User: My target is a PAAR repeat-containing protein from Mangrovibacter, possibly one domain of it: MIRQRVIRLGDKLSRGGSVTQASGALFGGIPVVLAGDQALCAIHGPTVVTEGYPGWIMNGRLVAVEQCHTQCGCSLISSLADAGVC
The starting antibody Fv is: VH: QVQLVQSGAEVKKPGASVKVSCKASGYTFTSYIISWVRQAPGQGIEWMGWIIPRYDMTNYAQKVQGRVTMTTDRSTSTAYMDLRSLRSDDTAVYYCARGPFDEESFFFDGGSGDVWGQGTTVTVSS VL: DVVMTQSPLSLPVTLGQPASISCRSSQSLLYKDDGTYLNWFQQRPGQSPRRLIYKVSNRDSGVPDRFSGSGSGTDFTLKISRVEAEDVGFYYCMQNLGQPFTFGGGTKVEIK

Predicted complex (target, then binder):
């Protein structure tokens, strides 16, 4: 089964920076990011999450997952890959 | 053995509510999601939503949003689906099914696990 | 919504002969480099649905190897290489790429 790691508040952008708004429900204690939520890119400044996984909708908006993009063209990196390993 | 056992058939009038239970056994309840689907007579299968028991996180199909509540009781390993303001077109067999869950990703894949409940017939007639 | 269209709606078959069921989606079910989100279900008379195939061609545990799935993009096929009496029932394709998750209208397989 292929994994779809969700993006949560504070998760990183591929070129630096982080997602600064998360409008979704809590997942592992941290709210999930939806398409339309705000981010701050270290290179491009303020931007927004423009994509999401069409298989998971919250409040009428798609849940953002790893490799979804922001308007500035950066991709999102999930912190969940670090979660349960040792 | 892994089982999902659902509550018995219900006959309801329009405007009433129904609460269907789905008791799980033979596996770690919080390691899987529970999805709910229904099948109206002479029609295909319709997805209604899911619940993640570990977090009580729900996701409902837009068609039933506002009328449905999905809950769990982790102490009894039981999932519940409560459908309110019933209409005649809610007449269907309702199924629960489990699917894989982990903290890295999630989605419902139509009963990705090998276990479905036996179904609960809900009849809504005036 | 993604529309799933099955053909035929009714499929009378002779025991021991092959059977083939077609499913077409109204849009591609491929998600990035992650795979194609098309599944097949069997519903025997009086029973709950049972998943046979996930992600186009992967058989679930306990599913006989006479069942195989194929296809890509928007066109998919379920094949039964030699129909047995226990294969009678309804067969459904289902997409779980995007909400709402949707099923085809079903194909009734029966012995003629």
């Amino acid at each position: 089964m292929i994994r779809q790691r969700v993006i949560r508040l504070g998760d990183k952008l591929s070129r630096g920076g982080s997602v600064t708004q998360a409008s979704g429900a809590l997942f592992g204690g941290i709210p999930v990011v939806l398409a339309g939520d705000q981010a701050l890119c270290a290179i491009h400044g303020p931007t927004v999450v423009t994509e999401g996984y069409p298989g998971w909708i919250m409040n009428g908006r798609l849940v953002a997952v790893e490799q979804c993009h922001t308007q500035c063209g950066c991709s999102l990196i999930s912190s969940l890959a670090d979660a349960g390993v040792c | 053995q892994v089982q999902l056992v659902q509550s018995g058939a219900e006959v309801k009038k329009p405007g009433a509510s129904v609460k269907v239970s789905c008791k799980a056994s033979g596996y770690t309840f919080t390691s899987y999601i529970i999805s709910w689907v229904r099948q109206a007579p002479g029609q295909g299968i319709e997805w209604m939503g899911w619940i993640i028991p570990r977090y009580d996180m729900t996701n409902y199909a837009q068609k039933v949003q506002g009328r449905v509540t999905m809950t769990t009781d982790r102490s009894t390993s039981t999932a519940y689906m409560d459908l309110r303001s019933l209409r005649s077109d809610d007449t269907a067999v309702y199924y629960c099914a489990r699917g894989p869950f982990d903290e890295e990703s999630f989605f419902f894949d139509g009963g990705s696990g090998d276990v479905w409940g036996q179904g609960t017939t809900v009849t809504v007639s005036s | 919504d993604v529309v799933m269209t099955q053909s035929p709606l009714s499929l009378p078959v002779t025991l021991g002969q092959p059977a083939s069921i077609s499913c077409r989606s109204s849009q591609s079910l491929l998600y990035k480099d992650d795979g194609t989100y098309l599944n097949w279900f069997q519903q025997r008379p009086g029973q709950s649905p049972r998943r046979l195939i996930y992600k186009v061609s992967n058989r679930d545990s306990g599913v006989p190897d006479r069942f195989s799935g194929s296809g890509s993009g928007t066109d998919f096929t379920l094949k039964i290489s030699r129909v047995e009496a226990e294969d009678v029932g309804f067969y459904y394709c289902m997409q779980n790429l995007g909400q709402p998750f949707t099923f085809g209208g079903g194909t009734k397989v029966e012995i003629k």
How does it sit?

Model: Heavy-chain loops cover the target's Phe27 and Trp56, while light-chain loops lie along Tyr53 to Ile57 and reach Gln4 and Glu51. H: and L: mark the binder's heavy and light chains, each numbered sequentially; unprefixed residues are the target's. All structures and outcomes here are model predictions, unconfirmed by experiment.

User: What does H:Phe108Leu + L:Tyr31Trp do?

Model: H:Phe108, in CDR-H3, has no stable contact; L:Tyr31, in CDR-L1, rests on Gln4, Tyr53 and Pro54. By the model, this candidate is much more likely to bind, and it becomes the incumbent. The tryptophan adds Val65 and Cys68, the leucine grazes Tyr53 and Trp56, and L:Asp33 gains a hydrogen bond to Gln67. The larger ring plausibly covers more nonpolar surface, though neither mutation is tested alone.

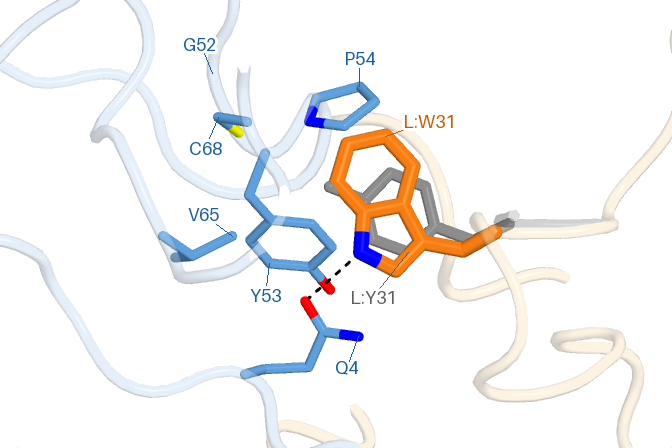
L:Tyr31Trp near Gln4, Tyr53, Pro54, Val65 and Cys68, with the old side chain gray, the new one orange and target residues blue. Throughout, dashed lines are the polar contacts of just the one model drawn; the text counts only contacts that most of the models share.

User: And H:Glu104Pro?

Model: The glutamate only brushes Arg5. Predicted binding is about unchanged, so the incumbent stays. Proline just grazes Leu80, apparently trading one marginal contact for another.

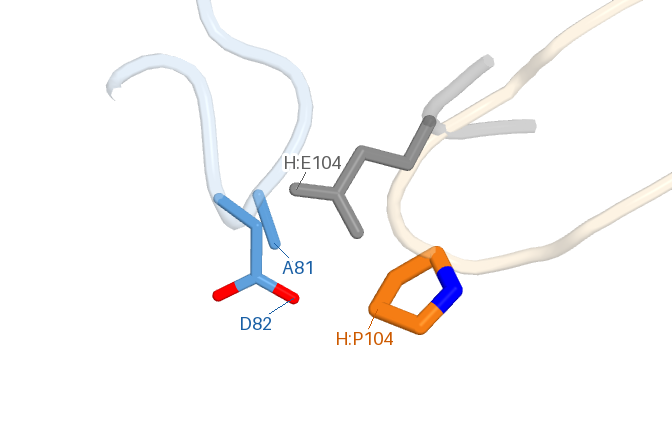
H:Glu104Pro near Ala81 and Asp82, with the old binder overlaid on the new pose.

User: What about L:Asp33Glu?

Model: The aspartate hydrogen-bonds to Gln67. The model finds the candidate about as likely to bind, and the incumbent remains. Glutamate bonds to Gln67 through its own backbone, which may make the extra length unimportant.

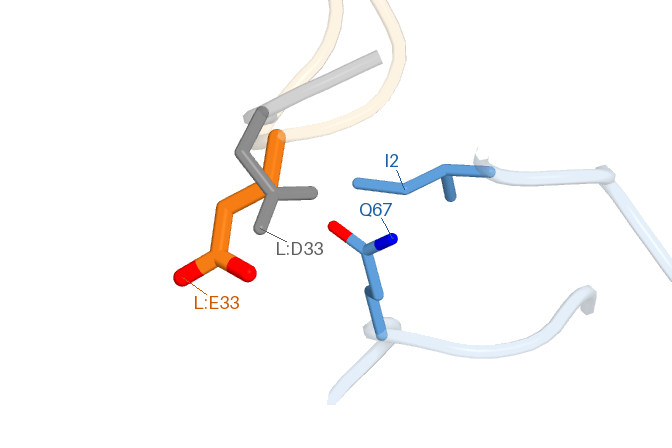
L:Asp33Glu beside Ile2 and Gln67.

User: How about H:Glu104Trp + H:Ser105Asp?

Model: H:Glu104 skims Arg5 and H:Ser105 lies against Arg3. The predicted chance of binding hardly moves, so neither is kept. Tryptophan meets Ala83 and aspartate forms a salt bridge with Arg3, but L:Asp33 loses its bond to Gln67, perhaps cancelling the gains.

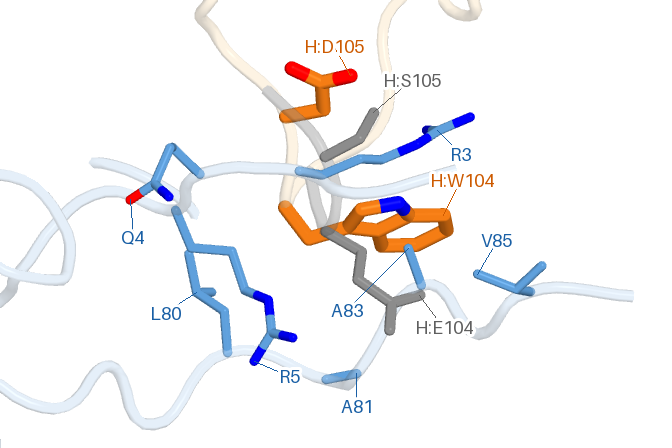
H:Glu104Trp + H:Ser105Asp near Arg3, Arg5 and Ala83.

User: What happens with L:Gln99Ile?

Model: This CDR-L3 glutamine touches Gly55 and Ile57 and shares a backbone hydrogen bond with Pro54. The candidate is more likely to bind, by the model, and takes over as incumbent. Isoleucine keeps the Pro54 bond and Gly55 contact, while heavy-chain contacts rearrange. Its branched shape may steady the loop; the contacts alone don't explain the gain.

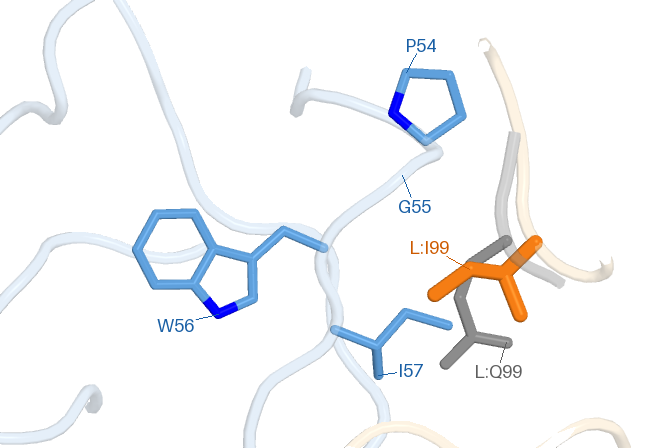
L:Gln99Ile along Pro54 to Ile57.

User: And H:Phe106His?

Model: The phenylalanine nestles against Val6, Phe27, Gly28 and Leu80. Binding becomes much less likely in the model, so it stays. Histidine leaves that patch and only skims Gln4, Arg5 and Asp82. A smaller, polar ring probably suits this greasy surface poorly.

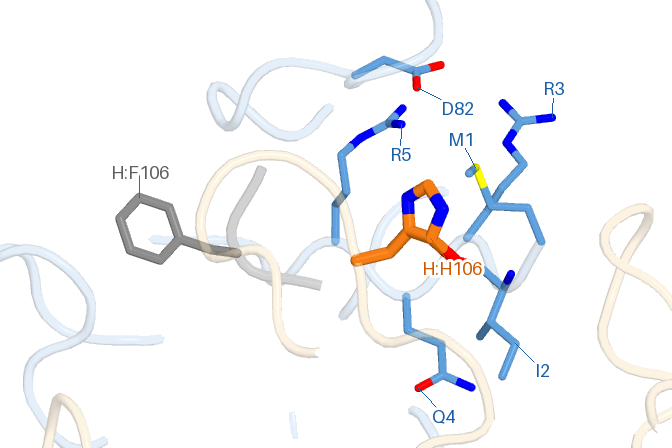
H:Phe106His near Gln4, Arg5 and Asp82, with the old binder overlaid on the new pose.

User: What of H:Ser105Met + L:Asn96Leu?

Model: The serine now contacts Arg5, and the asparagine grazes Tyr53. The model rates this pair less likely to bind, and the incumbent stands. Methionine reaches Arg3 and Gly84, and leucine's backbone bonds to Tyr53. However, H:Phe106 slips off Phe27 and Leu80, possibly the greater cost.

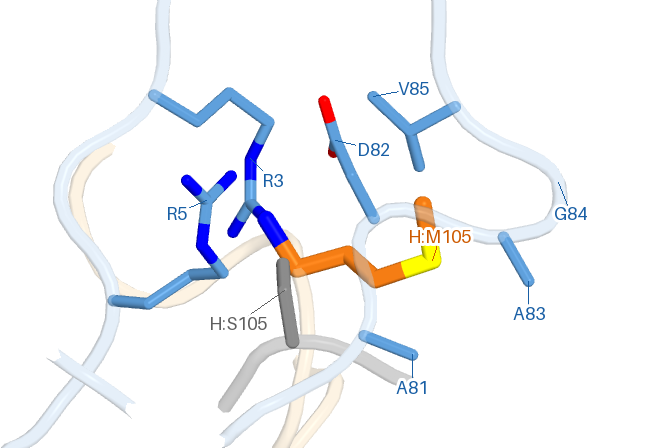
H:Ser105Met near Arg3, Arg5 and Gly84.

User: How does H:Thr58Leu + H:Asn59Gln fare?

Model: In CDR-H2, the threonine has no lasting contact, while the asparagine touches Ile57 and hydrogen-bonds to its backbone. This candidate is far less likely to bind, by the model, and is dropped. Glutamine preserves those contacts and leucine adds none. Losses elsewhere, including H:Phe106 on Leu80 and H:Leu108 on Trp56, suggest an indirect shift.

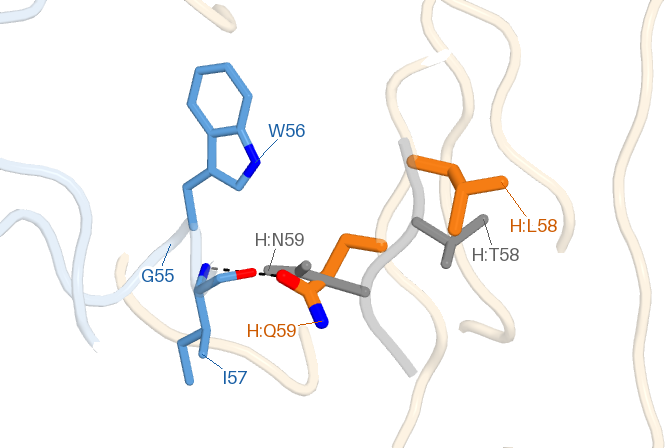
H:Thr58Leu + H:Asn59Gln beside Gly55, Trp56 and Ile57.

User: And L:Asp34Glu + L:Leu97Phe?

Model: The aspartate sits against Gln4; the leucine contacts Pro54 and bonds to Gly55, backbone to backbone. The predicted likelihood of binding falls sharply, leaving the incumbent in place. Glutamate bonds to Arg3's backbone instead, and phenylalanine retains the leucine's contacts. These modest changes don't account for the drop.

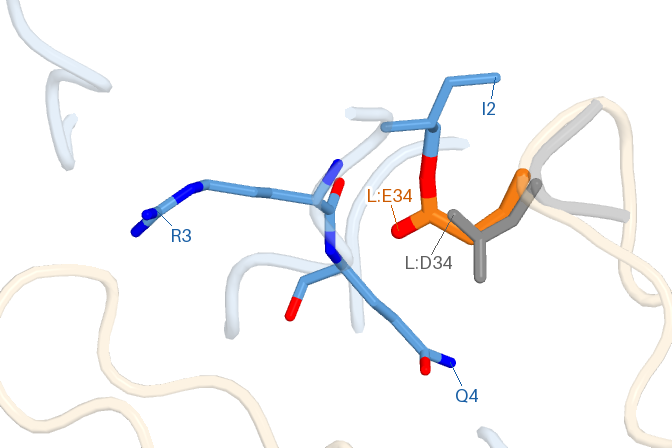
L:Asp34Glu beside Ile2, Arg3 and Gln4.

User: What about H:Phe101Leu + L:Lys32Arg?

Model: H:Phe101 leans on Phe27; L:Lys32 forms a salt bridge with Glu51 and touches Gln67. The model makes binding much less likely, so both originals stay. Arginine reproduces the lysine's contacts, but leucine loses Phe27. The missing aromatic contact is the likelier cause, though it isn't isolated.

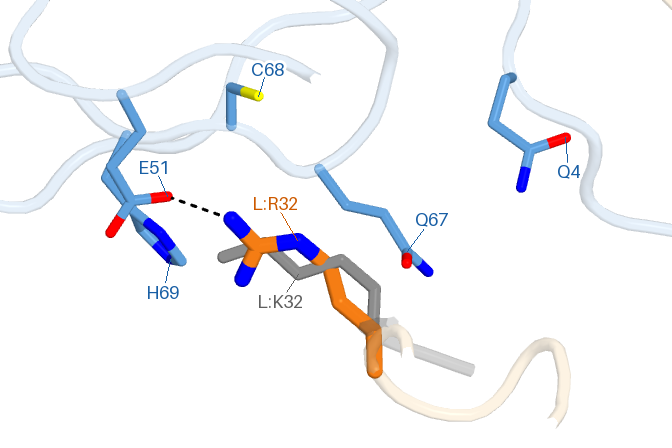
L:Lys32Arg near Glu51 and Gln67.

User: And L:Asp34Ile + L:Ile99Leu?

Model: L:Asp34 touches Gln4, and L:Ile99 holds Pro54 and Gly55. By the model, the candidate is less likely to bind and is set aside. The new residues add Ile2 and Ile57 respectively, yet H:Phe106 loses Leu80 and H:Leu108 loses Trp56. The local gains may come at CDR-H3's expense.

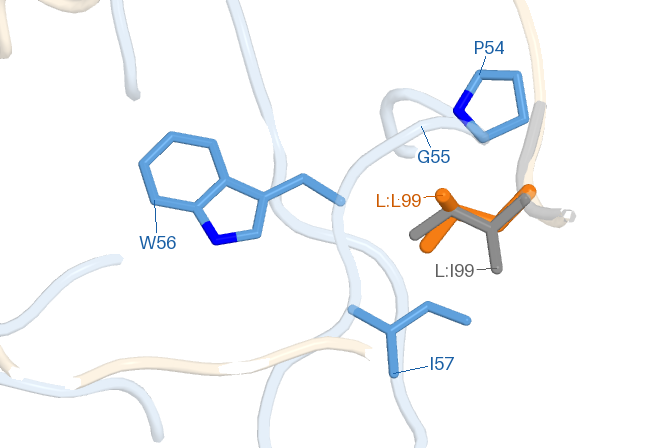
L:Ile99Leu against Pro54, Gly55 and Ile57.

User: What does H:Met57Gly + H:Asp102Glu do?

Model: The methionine spans Phe27, Trp56 and Met58; the aspartate brushes Arg3. Binding is predicted to be less likely, and the incumbent holds. Neither replacement keeps a stable contact. Glycine, lacking a side chain, presumably leaves that hydrophobic patch uncovered.

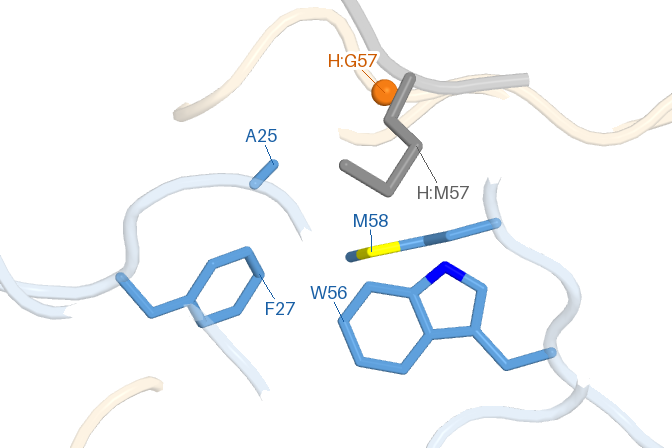
H:Met57Gly near Phe27, Trp56 and Met58.

User: How about H:Pro100Tyr + L:Gly98Tyr?

Model: The proline now has no steady partner, and the glycine skims Pro54 and Gly55. The model finds this candidate more likely to bind, making it the incumbent. L:Tyr98 settles on Pro54, while H:Tyr100 only grazes Arg3. H:Ser105 gains a hydrogen bond to Gln4's backbone, and H:Leu108's backbone bonds to Tyr53. Ring-on-proline packing and a better-seated CDR-H3 could both contribute.

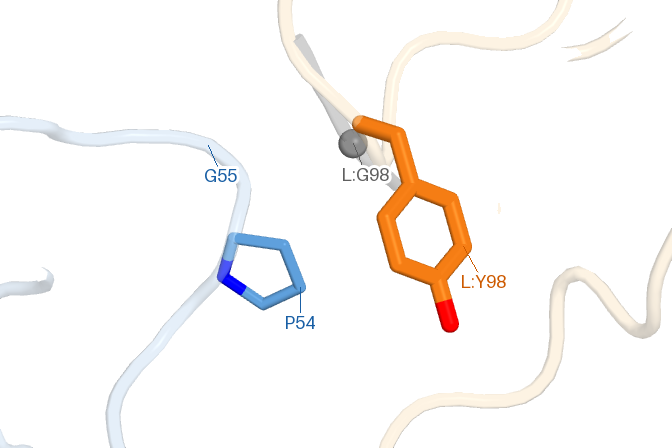
L:Gly98Tyr beside Pro54 and Gly55.

User: And H:Asn59Ile + H:Glu104Tyr?

Model: The asparagine bonds to Ile57's backbone, and the glutamate now forms a salt bridge with Arg3. The pair is far less likely to bind, by the model, and isn't adopted. No reliable pose emerges. Isoleucine cannot make that side-chain hydrogen bond, nor tyrosine the salt bridge, but earlier tolerance at H:104 points tentatively to H:59.

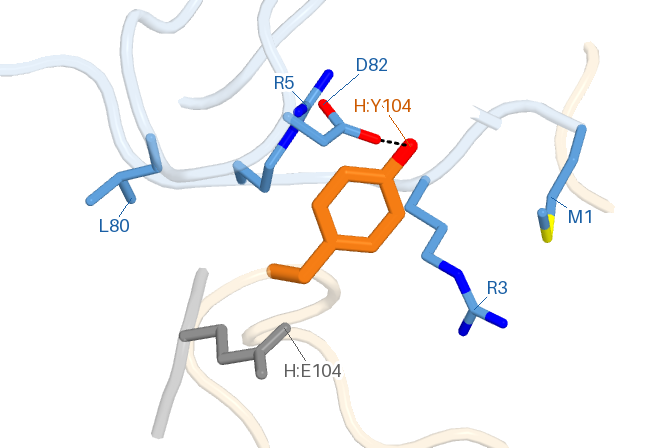
H:Glu104Tyr near Arg3, Arg5 and Leu80.

User: What about H:Phe107Trp + L:Trp31Thr?

Model: H:Phe107 contacts Gln4, Tyr53 and Val65. L:Trp31 bonds to Gln4 and covers Gly52 to Pro54, Val65 and Cys68. Modelled binding becomes much less likely, so the incumbent stays. The pose is too uncertain to read, but threonine probably cannot replace the broad ring, and tryptophan at H:107 may crowd the site.

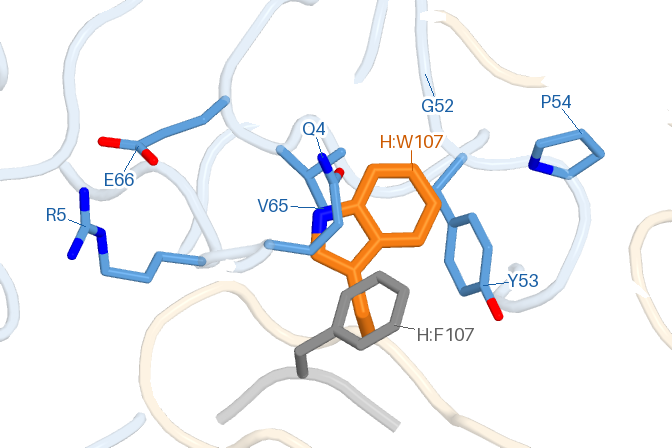
H:Phe107Trp near Gln4, Tyr53 and Val65, with the variant overlaid on the earlier pose.

User: And H:Met57Leu + L:Asp33Arg?

Model: The methionine bridges Phe27, Trp56 and Met58; the aspartate touches Gln67 and bonds to it by its backbone. The model judges the candidate less likely to bind, and it is discarded. Leucine keeps only Trp56, and arginine only the backbone bond. As with glycine, losing methionine's reach may matter, though the charge reversal could too.

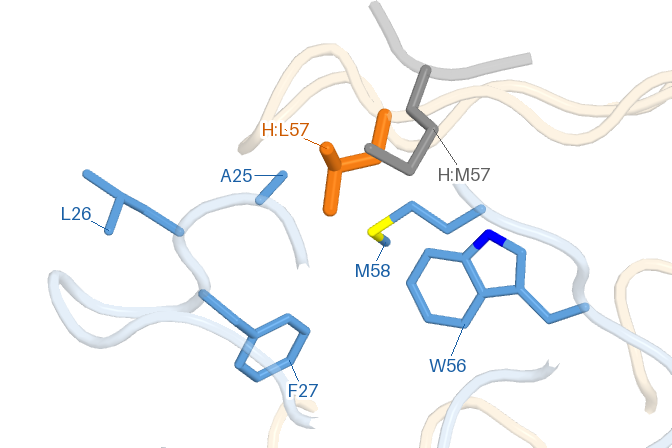
H:Met57Leu near Phe27, Trp56 and Met58.

User: What happens with H:Ser105Thr + L:Leu97Glu?

Model: The serine touches Arg5 and bonds to the backbones of Gln4 and Val6. The leucine lies on Tyr53 and Pro54, with its backbone bond to Gly55. Binding is much less likely, by the model, and the incumbent remains. No dependable pose results. Branching may disturb the serine's fit, or a charge may be unwelcome against those rings.

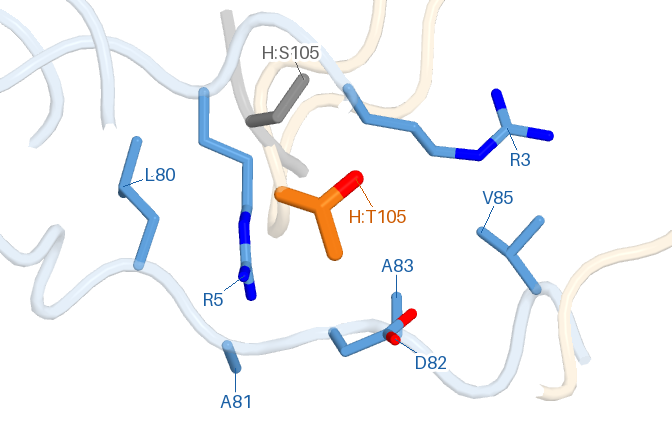
H:Ser105Thr near Arg3, Arg5 and Leu80.

User: Which design comes out best, and what does this target want?

Model: The best carries H:Pro100Tyr + H:Phe108Leu + L:Tyr31Trp + L:Gln99Ile + L:Gly98Tyr. By the model, it is much more likely to bind than the start, with a confidently predicted interface: VH: QVQLVQSGAEVKKPGASVKVSCKASGYTFTSYIISWVRQAPGQGIEWMGWIIPRYDMTNYAQKVQGRVTMTTDRSTSTAYMDLRSLRSDDTAVYYCARGYFDEESFFLDGGSGDVWGQGTTVTVSS VL: DVVMTQSPLSLPVTLGQPASISCRSSQSLLWKDDGTYLNWFQQRPGQSPRRLIYKVSNRDSGVPDRFSGSGSGTDFTLKISRVEAEDVGFYYCMQNLYIPFTFGGGTKVEIK

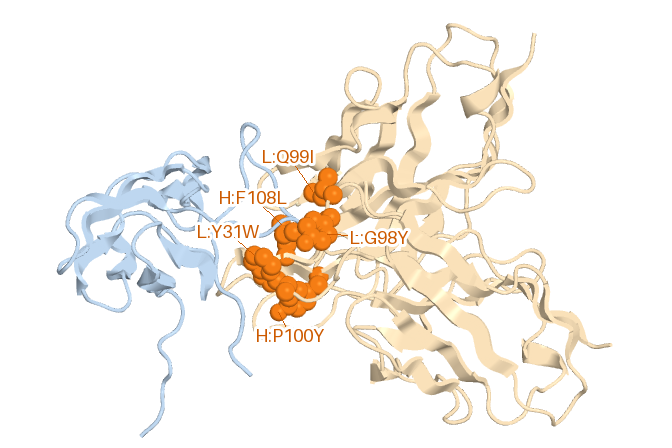
The whole final complex, with the target pale blue, the binder pale orange and side chains differing from the start as orange spheres.

The predictions favor nonpolar cover on two patches. Around Tyr53, Pro54 and Val65, that means a broad ring at L:31, aromatics at H:107 and L:98, leucine at L:97 and isoleucine at L:99. Around Phe27 and Trp56, it means phenylalanine at H:106, flexible methionine at H:57 and leucine at H:108. Polar anchors complete the fit: H:Asn59 to Ile57's backbone, H:Ser105 to Gln4 and Val6, L:Lys32 to Glu51, and acidic H:102 and H:104 to Arg3.

They disfavor a polar ring at H:106, shorter side chains at H:57, shrinking L:31, and replacing H:Phe101, H:Asn59, L:Asp34 or L:Leu97. Apart from H:106, these warnings come from paired mutations and remain tentative. New contacts seem a poor bargain when they pull CDR-H3 off its hydrophobic footing.